Researcher: The target is bacterial S-adenosylhomocysteine hydrolase.

Target sequence: MKTSKVKQRILDYLSARPDENAFIRSEFNALSKSRSGVDKAIRALVAEGLLVRGGYGVLVRGKVGTLTGAVIPAVPVDQFSREVLQKLGVSYGPNSALRAYNDDRSTQIPVWLAYEIGGSRIVRKIYSGKRMVNYERRGKWVPMSR

Starting minibinder sequence: PSLDERIQISLLEILKEDVSDEEKVKRMLRPLLKMAGVSDKKLDEAVEKLFELIKKISPENRKKIVSMLEENSEESPDFRELMDVIYAYVQ

This is the structural model for those sequences.
């Protein structure tokens, strides 16, 4: 199979960063001046299952799930979402429900994937399948854009 | 709790059951799938598909999934795939 020059550059970028699982689309800007060429290479990598879409401008290493054979993120959404927030420079922490549980004010383990982001204005859309990351800003839920 | 959380909790409760009790597991799957929004036309198919997948999960992976809430551990790949299949039947 032929590999385009841009696609190979993305593959090399990924290989150089074996400890990273999530990548922001803008990380690839320096690999080619052609935005459409990068986007085509990303689509090819997604079609091959080497990457999975994990949010707005978010790409995650893919793996084949042993149960269904579908391509799934190589790491859980709680792990790759933290990688994304770190790369975006967002300071994040446990949300109000998790803080209550950790402080013994609640016995209910939160199953919500949510982060307290303080005063950050960045609310990146991050998901795994149909399960989306939620945000609190200073203890209040942030409405998510569509 | 959100709809997504209610689905996850219900699925975890089903995974605690003995998979050899096929009728019981399928009876528990029906209300979960209806709650998730699976249409009546697809319900029987979804129940059969989900049971097949649940039966394929190794005992070791099933124990990992069940322990998820208590240990705040990483989500199991098998659990992620089951949730994806449930949502694939929601139209």

Modeller: All structures and outcomes here are computed predictions, with no binding measurements behind them.

Researcher: What happens with glutamate in place of Asp84 and arginine in place of Tyr87, in the binder's fifth helix?

Modeller: Predicted affinity falls sharply, so the starting design remains the running best. Asp84 grazes target Ile72 and Gly129, and Tyr87 rests against target Lys130. The mutant cannot be placed reliably. Arginine might repel that lysine, but neither mutation is tested alone.

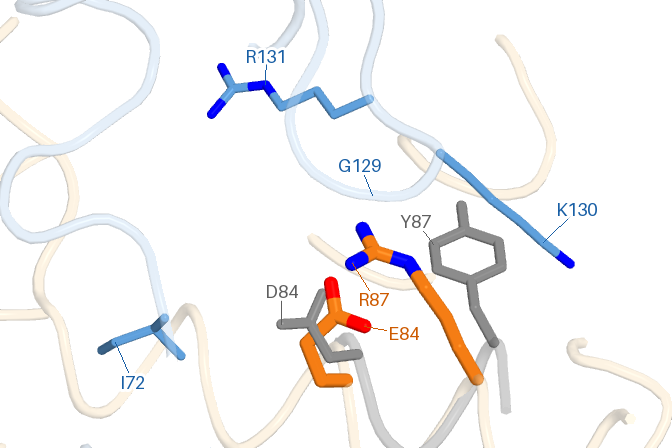
Arginine in place of Tyr87 and glutamate in place of Asp84, with old side chains gray, new ones orange, and target Ile72, Gly129, Lys130 and Arg131 blue. In every panel, a dashed line is a polar contact in that particular model; the text follows the consensus of the predictions, so the two can differ.

Researcher: And glutamine in place of Glu5, in the first helix?

Modeller: That is predicted to strengthen binding, and the mutant becomes the running best. Glutamate touches target Val111 and Trp112 and hydrogen-bonds to the latter. Glutamine keeps only the Trp112 packing, and binder Lys56 stops packing against target Leu67. Perhaps a neutral amide is easier to bury beside nonpolar residues than a charge is.

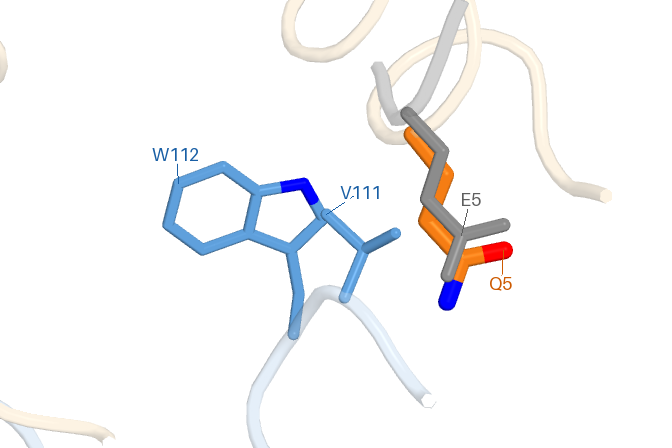
Glutamine in place of Glu5, with target Val111 and Trp112.

Researcher: Keeping Gln5, what about glutamate in place of Gln8 in helix one and alanine in place of Val85 in helix five?

Modeller: Predicted affinity falls. Gln8 only brushes target Val111 and Arg131, whereas glutamate packs against the valine and forms a salt bridge with the arginine. Alanine loses Val85's faint contact with target Thr68. An added salt bridge does not guarantee a net gain.

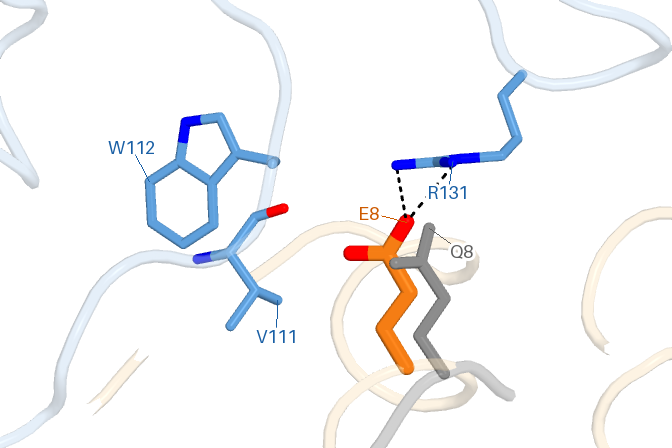
Glutamate in place of Gln8, with target Val111, Trp112 and Arg131.

Researcher: What about tyrosine in place of Leu53, valine in place of Met68 and arginine in place of Glu74?

Modeller: They are predicted to weaken binding greatly, leaving no dependable pose. Leu53, in helix three, lies against target Leu67 and Thr68, while Met68 in helix four and Glu74 in a loop lack steady target contacts. Tyrosine may crowd the leucine's site, though any of the three could be responsible.

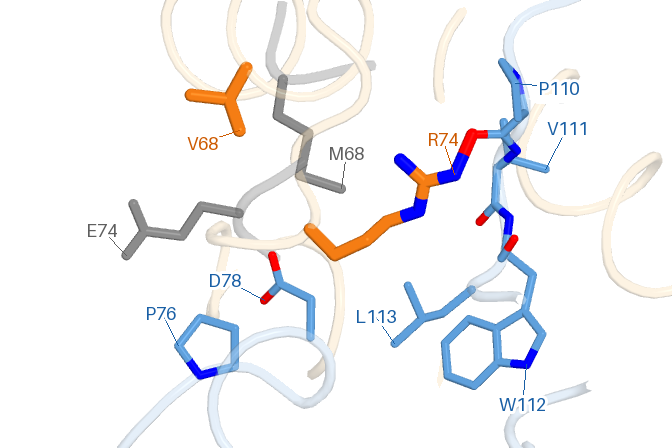
Arginine in place of Glu74 and valine in place of Met68, with target Pro76, Asp78, Val111 and Trp112.

Researcher: And glutamine in place of Asp4 in helix one, with methionine in place of Arg80 and serine in place of Glu81 in helix five?

Modeller: Predicted affinity falls steeply, and the pose becomes uncertain. Asp4 only grazes target Arg131, but Arg80 hydrogen-bonds to the target backbone at Pro73 and Val75. Glu81 nestles among target Gly65, Leu67, Thr68 and Ile72, hydrogen-bonding to the Leu67 and Thr68 backbone and the Thr68 side chain. Serine is probably too short to do likewise.

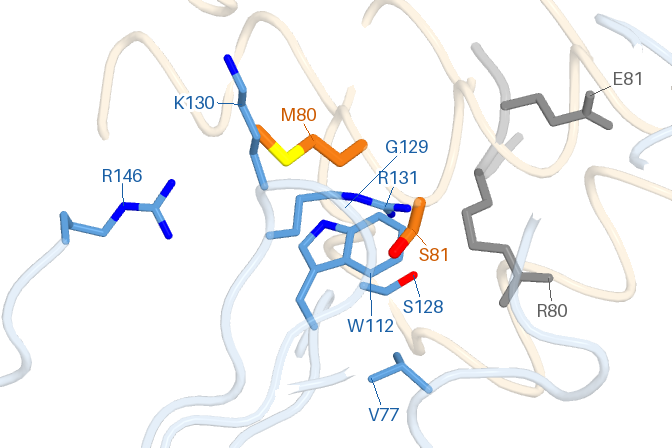
Methionine in place of Arg80 and serine in place of Glu81, overlaid on the earlier pose, with target Val77, Ser128 and Arg131.

Researcher: What does valine in place of Phe79 do in helix five?

Modeller: It is predicted to weaken binding. Neither side chain steadily touches the target, so contacts offer no explanation. The larger ring may support the binder's own fold.

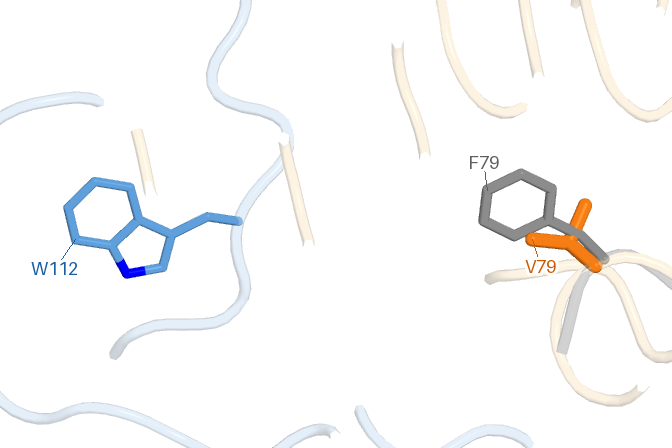
Valine in place of Phe79, with target Trp112.

Researcher: How about glutamine in place of Glu74, isoleucine in place of Phe79 and glutamine in place of Arg80?

Modeller: Predicted affinity falls. Binder positions 74 and 79 have no lasting target contact before or after. Gln80 merely skims target Pro73, Val75 and nearby residues, and losing arginine's backbone hydrogen bonds plausibly contributes.

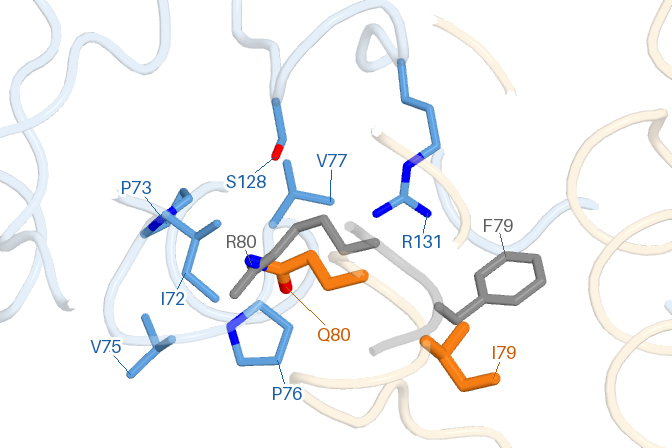
Glutamine in place of Arg80 and isoleucine in place of Phe79, with target Pro73, Val75, Pro76 and Arg131.

Researcher: And alanine in place of Ser10, in helix one, with glutamine in place of Glu74?

Modeller: The pair is predicted to weaken binding. Binder position 10 stays out of steady contact, while Gln74 gains packing against target Pro76 and a hydrogen bond to target Gln79. Those gains leave the decline unexplained.

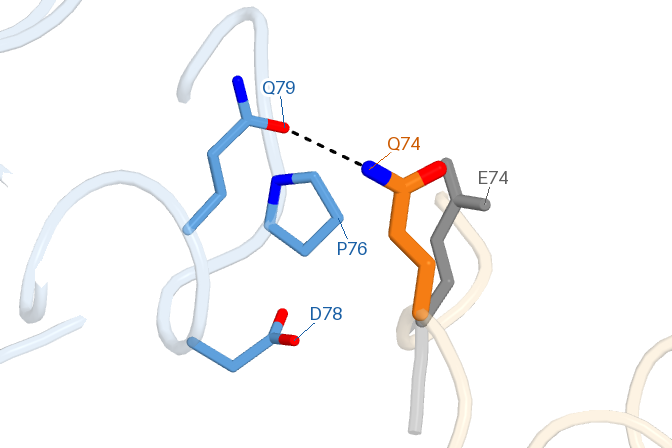
Glutamine in place of Glu74, with target Pro76, Asp78 and Gln79.

Researcher: What follows from arginine in place of Leu69 in helix four, tyrosine in place of Glu81 and glutamate in place of Asp84?

Modeller: Predicted affinity is about unchanged, so the running best stands. The binder sits differently, and Arg69 loses leucine's light touch on target Ile109. Tyr81 lacks glutamate's hydrogen bonds but lies against target Thr68, Ala70 and Ile72, while Glu84 forms a salt bridge with target Arg131. These gains may offset the losses.

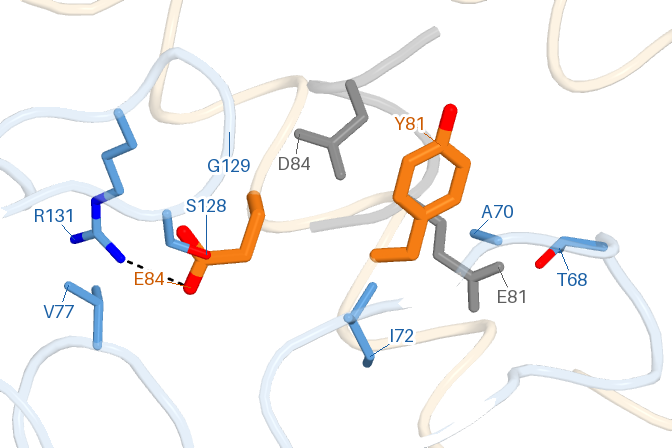
Tyrosine in place of Glu81 and glutamate in place of Asp84, with target Thr68, Ala70, Ile72 and Arg131.

Researcher: What about methionine in place of Arg80 alone?

Modeller: Binding is predicted to weaken. Methionine packs against target Ile72, Pro73 and Pro76, and binder Glu70 gains contacts with target Tyr101 and Ile109. That apparently fails to make up for the hydrogen bonds arginine donates to the target backbone.

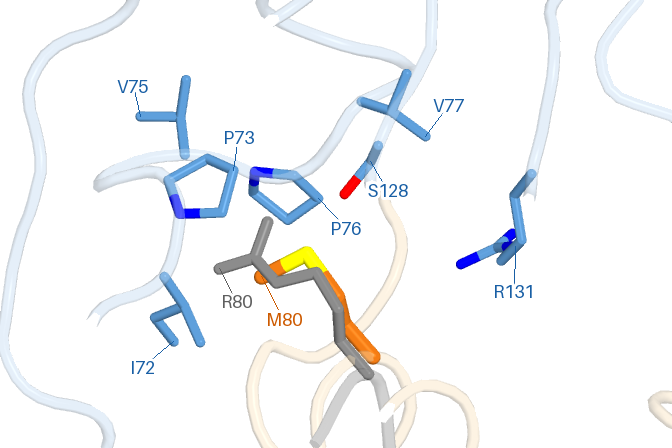
Methionine in place of Arg80, with target Ile72, Pro73, Val75 and Pro76.

Researcher: And methionine in place of Glu74 with isoleucine in place of Phe79?

Modeller: There is a large fall in predicted affinity. Met74 gains a glancing contact with target Pro76, and Ile79, like phenylalanine, has no steady one, which explains little. All three mutants lacking Phe79 fare worse, consistent with a structural role.

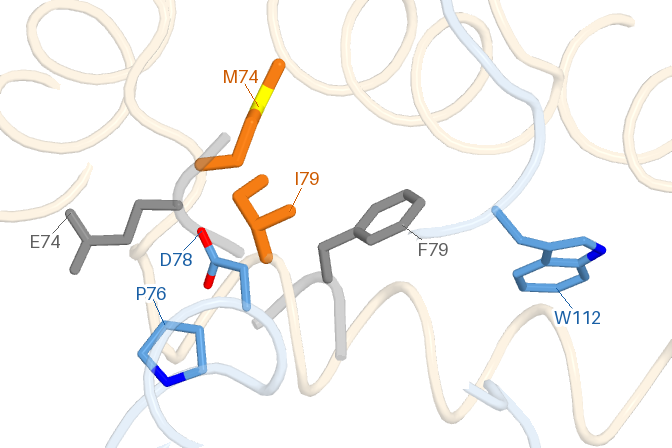
Methionine in place of Glu74 and isoleucine in place of Phe79, with target Pro76, Asp78 and Trp112.

Researcher: How does phenylalanine in place of Gln8 fare?

Modeller: It is predicted to weaken binding severely. Glutamine lightly touches target Val111 and Arg131, and the mutant has no trustworthy pose. A rigid ring may not fit where a flexible polar side chain does.

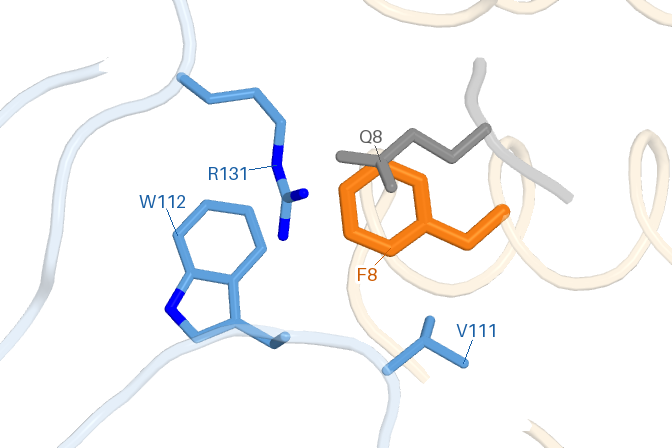
Phenylalanine in place of Gln8, with target Val111, Trp112 and Arg131.

Researcher: What about valine in place of Glu81 and tryptophan in place of Met83, in helix five?

Modeller: Predicted affinity falls a long way, and no clear pose emerges. Valine's side chain cannot reproduce glutamate's hydrogen bonds to target Leu67 and Thr68. Met83 has no steady target contact, but bulky tryptophan could disturb the binder itself.

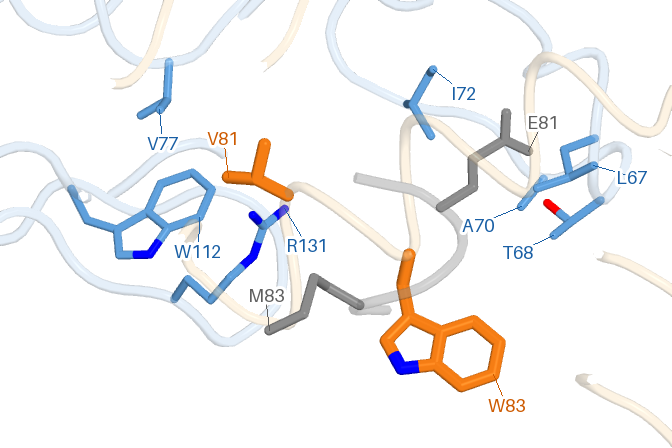
Valine in place of Glu81 and tryptophan in place of Met83, overlaid on the earlier pose, with target Leu67, Thr68 and Ile72.

Researcher: And arginine in place of Ser73, phenylalanine in place of Glu75 and leucine in place of the binder's Asp78?

Modeller: Together they are predicted to weaken binding greatly, with the placement unresolved. In the binder's loop, Ser73 brushes the target's Asp78, and Glu75 forms a salt bridge with target Arg131. Binder Asp78, in helix five, meets target Leu67. Losing the salt bridge is one possible cause.

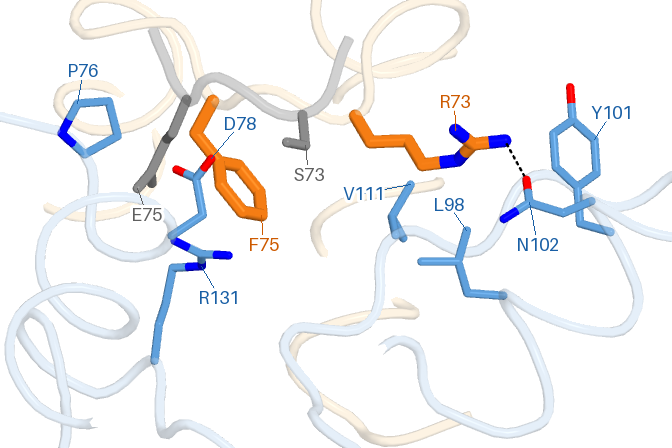
Phenylalanine in place of Glu75 and arginine in place of Ser73, with target Pro76, Asp78 and Arg131.

Researcher: What does alanine in place of Pro77 do in helix five?

Modeller: Predicted affinity holds roughly level, and the mutation is not kept. Both residues just graze target Lys63 and Ile72.

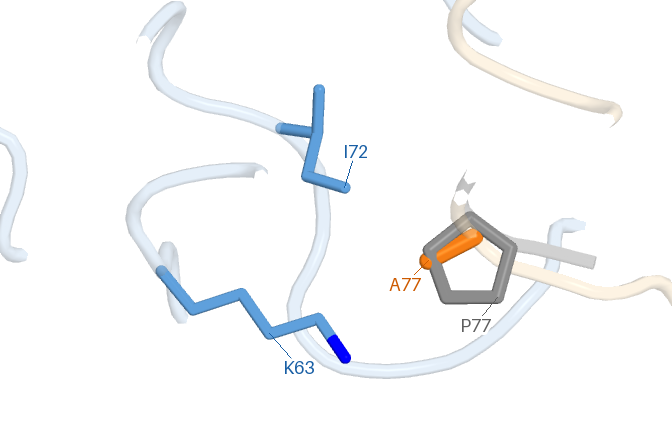
Alanine in place of Pro77, with target Lys63 and Ile72.

Researcher: How about lysine in place of Asp4, leucine in place of Ile9 and glutamine in place of Tyr87?

Modeller: Predicted affinity falls sharply, without a reliable pose. Asp4 grazes target Arg131, Ile9 in helix one has no steady target contact, and Tyr87 lies against target Lys130 and Arg131. Adding positive charge beside that basic pair and removing the ring could both hurt.

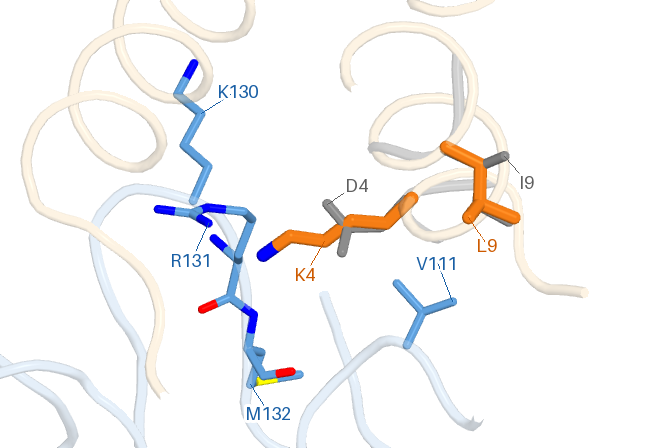
Lysine in place of Asp4 and leucine in place of Ile9, overlaid on the earlier pose, with target Val111, Lys130 and Arg131.

Researcher: And tyrosine in place of Asp4, tyrosine in place of Lys49 and glycine in place of Ser73?

Modeller: Predicted affinity rises, making this the running best. Tyr4 packs against target Lys130 and Arg131, which aspartate scarcely reaches. Gly73 trades serine's faint contact with target Asp78 for a backbone hydrogen bond to target Arg131. Position 49, in helix three, has no steady target contact either way. Binder Glu75 gains packing against that arginine, and binder Lys56 swaps its hydrogen bond to target Leu67 for packing. Aromatic rings suit long basic side chains, and glycine may let the loop adjust, but no single mutation can be credited.

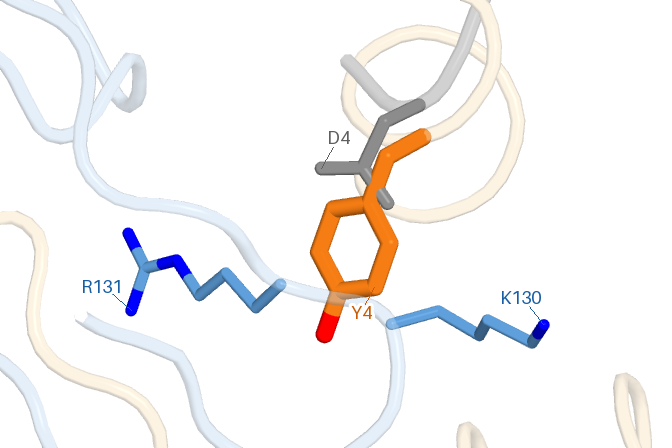
Tyrosine in place of Asp4, with target Lys130 and Arg131.

Researcher: Keeping those three, what about alanine in place of Pro77 and serine in place of Ala88, in helix five?

Modeller: They are predicted to strengthen binding, and both are kept. Here Pro77 packs against target Lys63, whereas alanine only brushes it and target Ile72. Neither residue at binder position 88 steadily meets the target, so contacts don't account for the gain. Ala77 alone is neutral in the earlier background, so serine or the changed surroundings may matter.

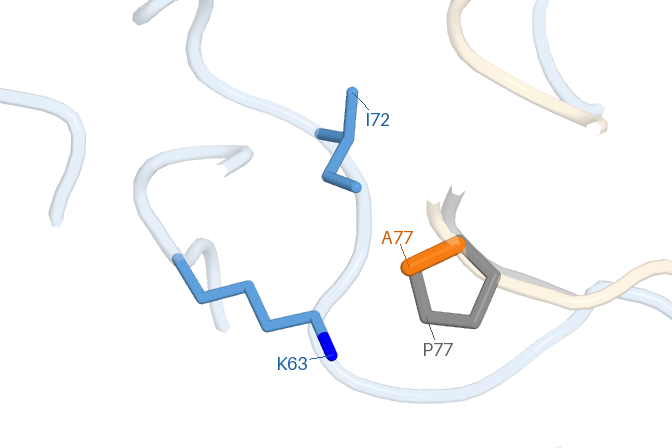
Alanine in place of Pro77, with target Lys63 and Ile72.

Researcher: And lysine in place of Arg80 with arginine in place of Glu81?

Modeller: Predicted affinity falls steeply, and the mutant has no convincing pose. In the running best, Arg80 now only grazes target Ile72, Pro73 and Ser128, while Glu81 hydrogen-bonds to the target backbone from Thr66 to Thr68. Exchanging that acceptor for a positively charged donor probably disrupts the site, though lysine may contribute.

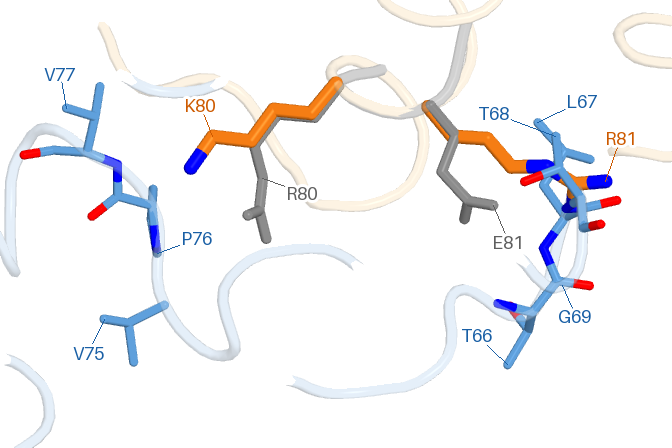
Arginine in place of Glu81 and lysine in place of Arg80, overlaid on the earlier pose, with target Thr66, Leu67 and Thr68.

Researcher: Which design is best overall?

Modeller: The one carrying Tyr4, Gln5, Tyr49, Gly73, Ala77 and Ser88. Its predicted affinity is far above the starting design's, and its interface is confidently modelled.

Its sequence: PSLYQRIQISLLEILKEDVSDEEKVKRMLRPLLKMAGVSDKKLDEAVEYLFELIKKISPENRKKIVSMLEENGEESADFRELMDVIYSYVQ

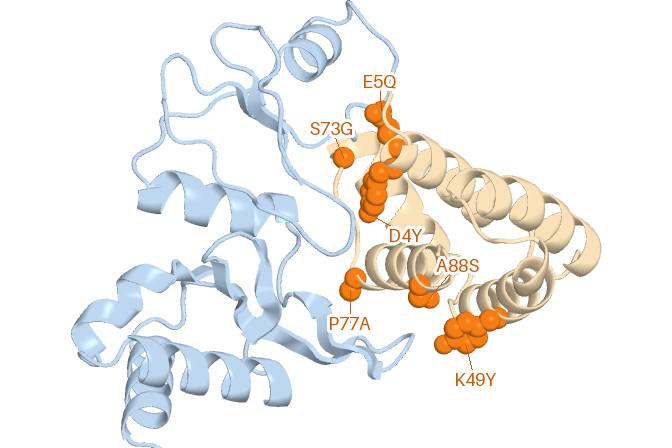
The whole final complex, with the target pale blue, the binder pale orange and side chains that differ from the start as orange spheres.

Researcher: What does this target want from a binder?

Modeller: The predictions favor glutamate at binder position 81, accepting hydrogen bonds from the target's Thr66 to Thr68 loop, while binder Leu53, Lys56, Ile57, Asp78 and Leu82 surround target Leu67. At target Lys130 and Arg131, they favor tyrosines at binder positions 4 and 87, alongside Glu75 and the Gly73 backbone. Beside target Val111 and Trp112, neutral glutamine suits binder position 5 better than glutamate.

They argue against phenylalanine at binder position 8, shrinking Phe79, or replacing Arg80, although that arginine's hydrogen bonds fade in later designs. Less certainly, since the evidence comes from combined mutations, they discourage positive charge at binder positions 4, 81 and 87, and short side chains at 81.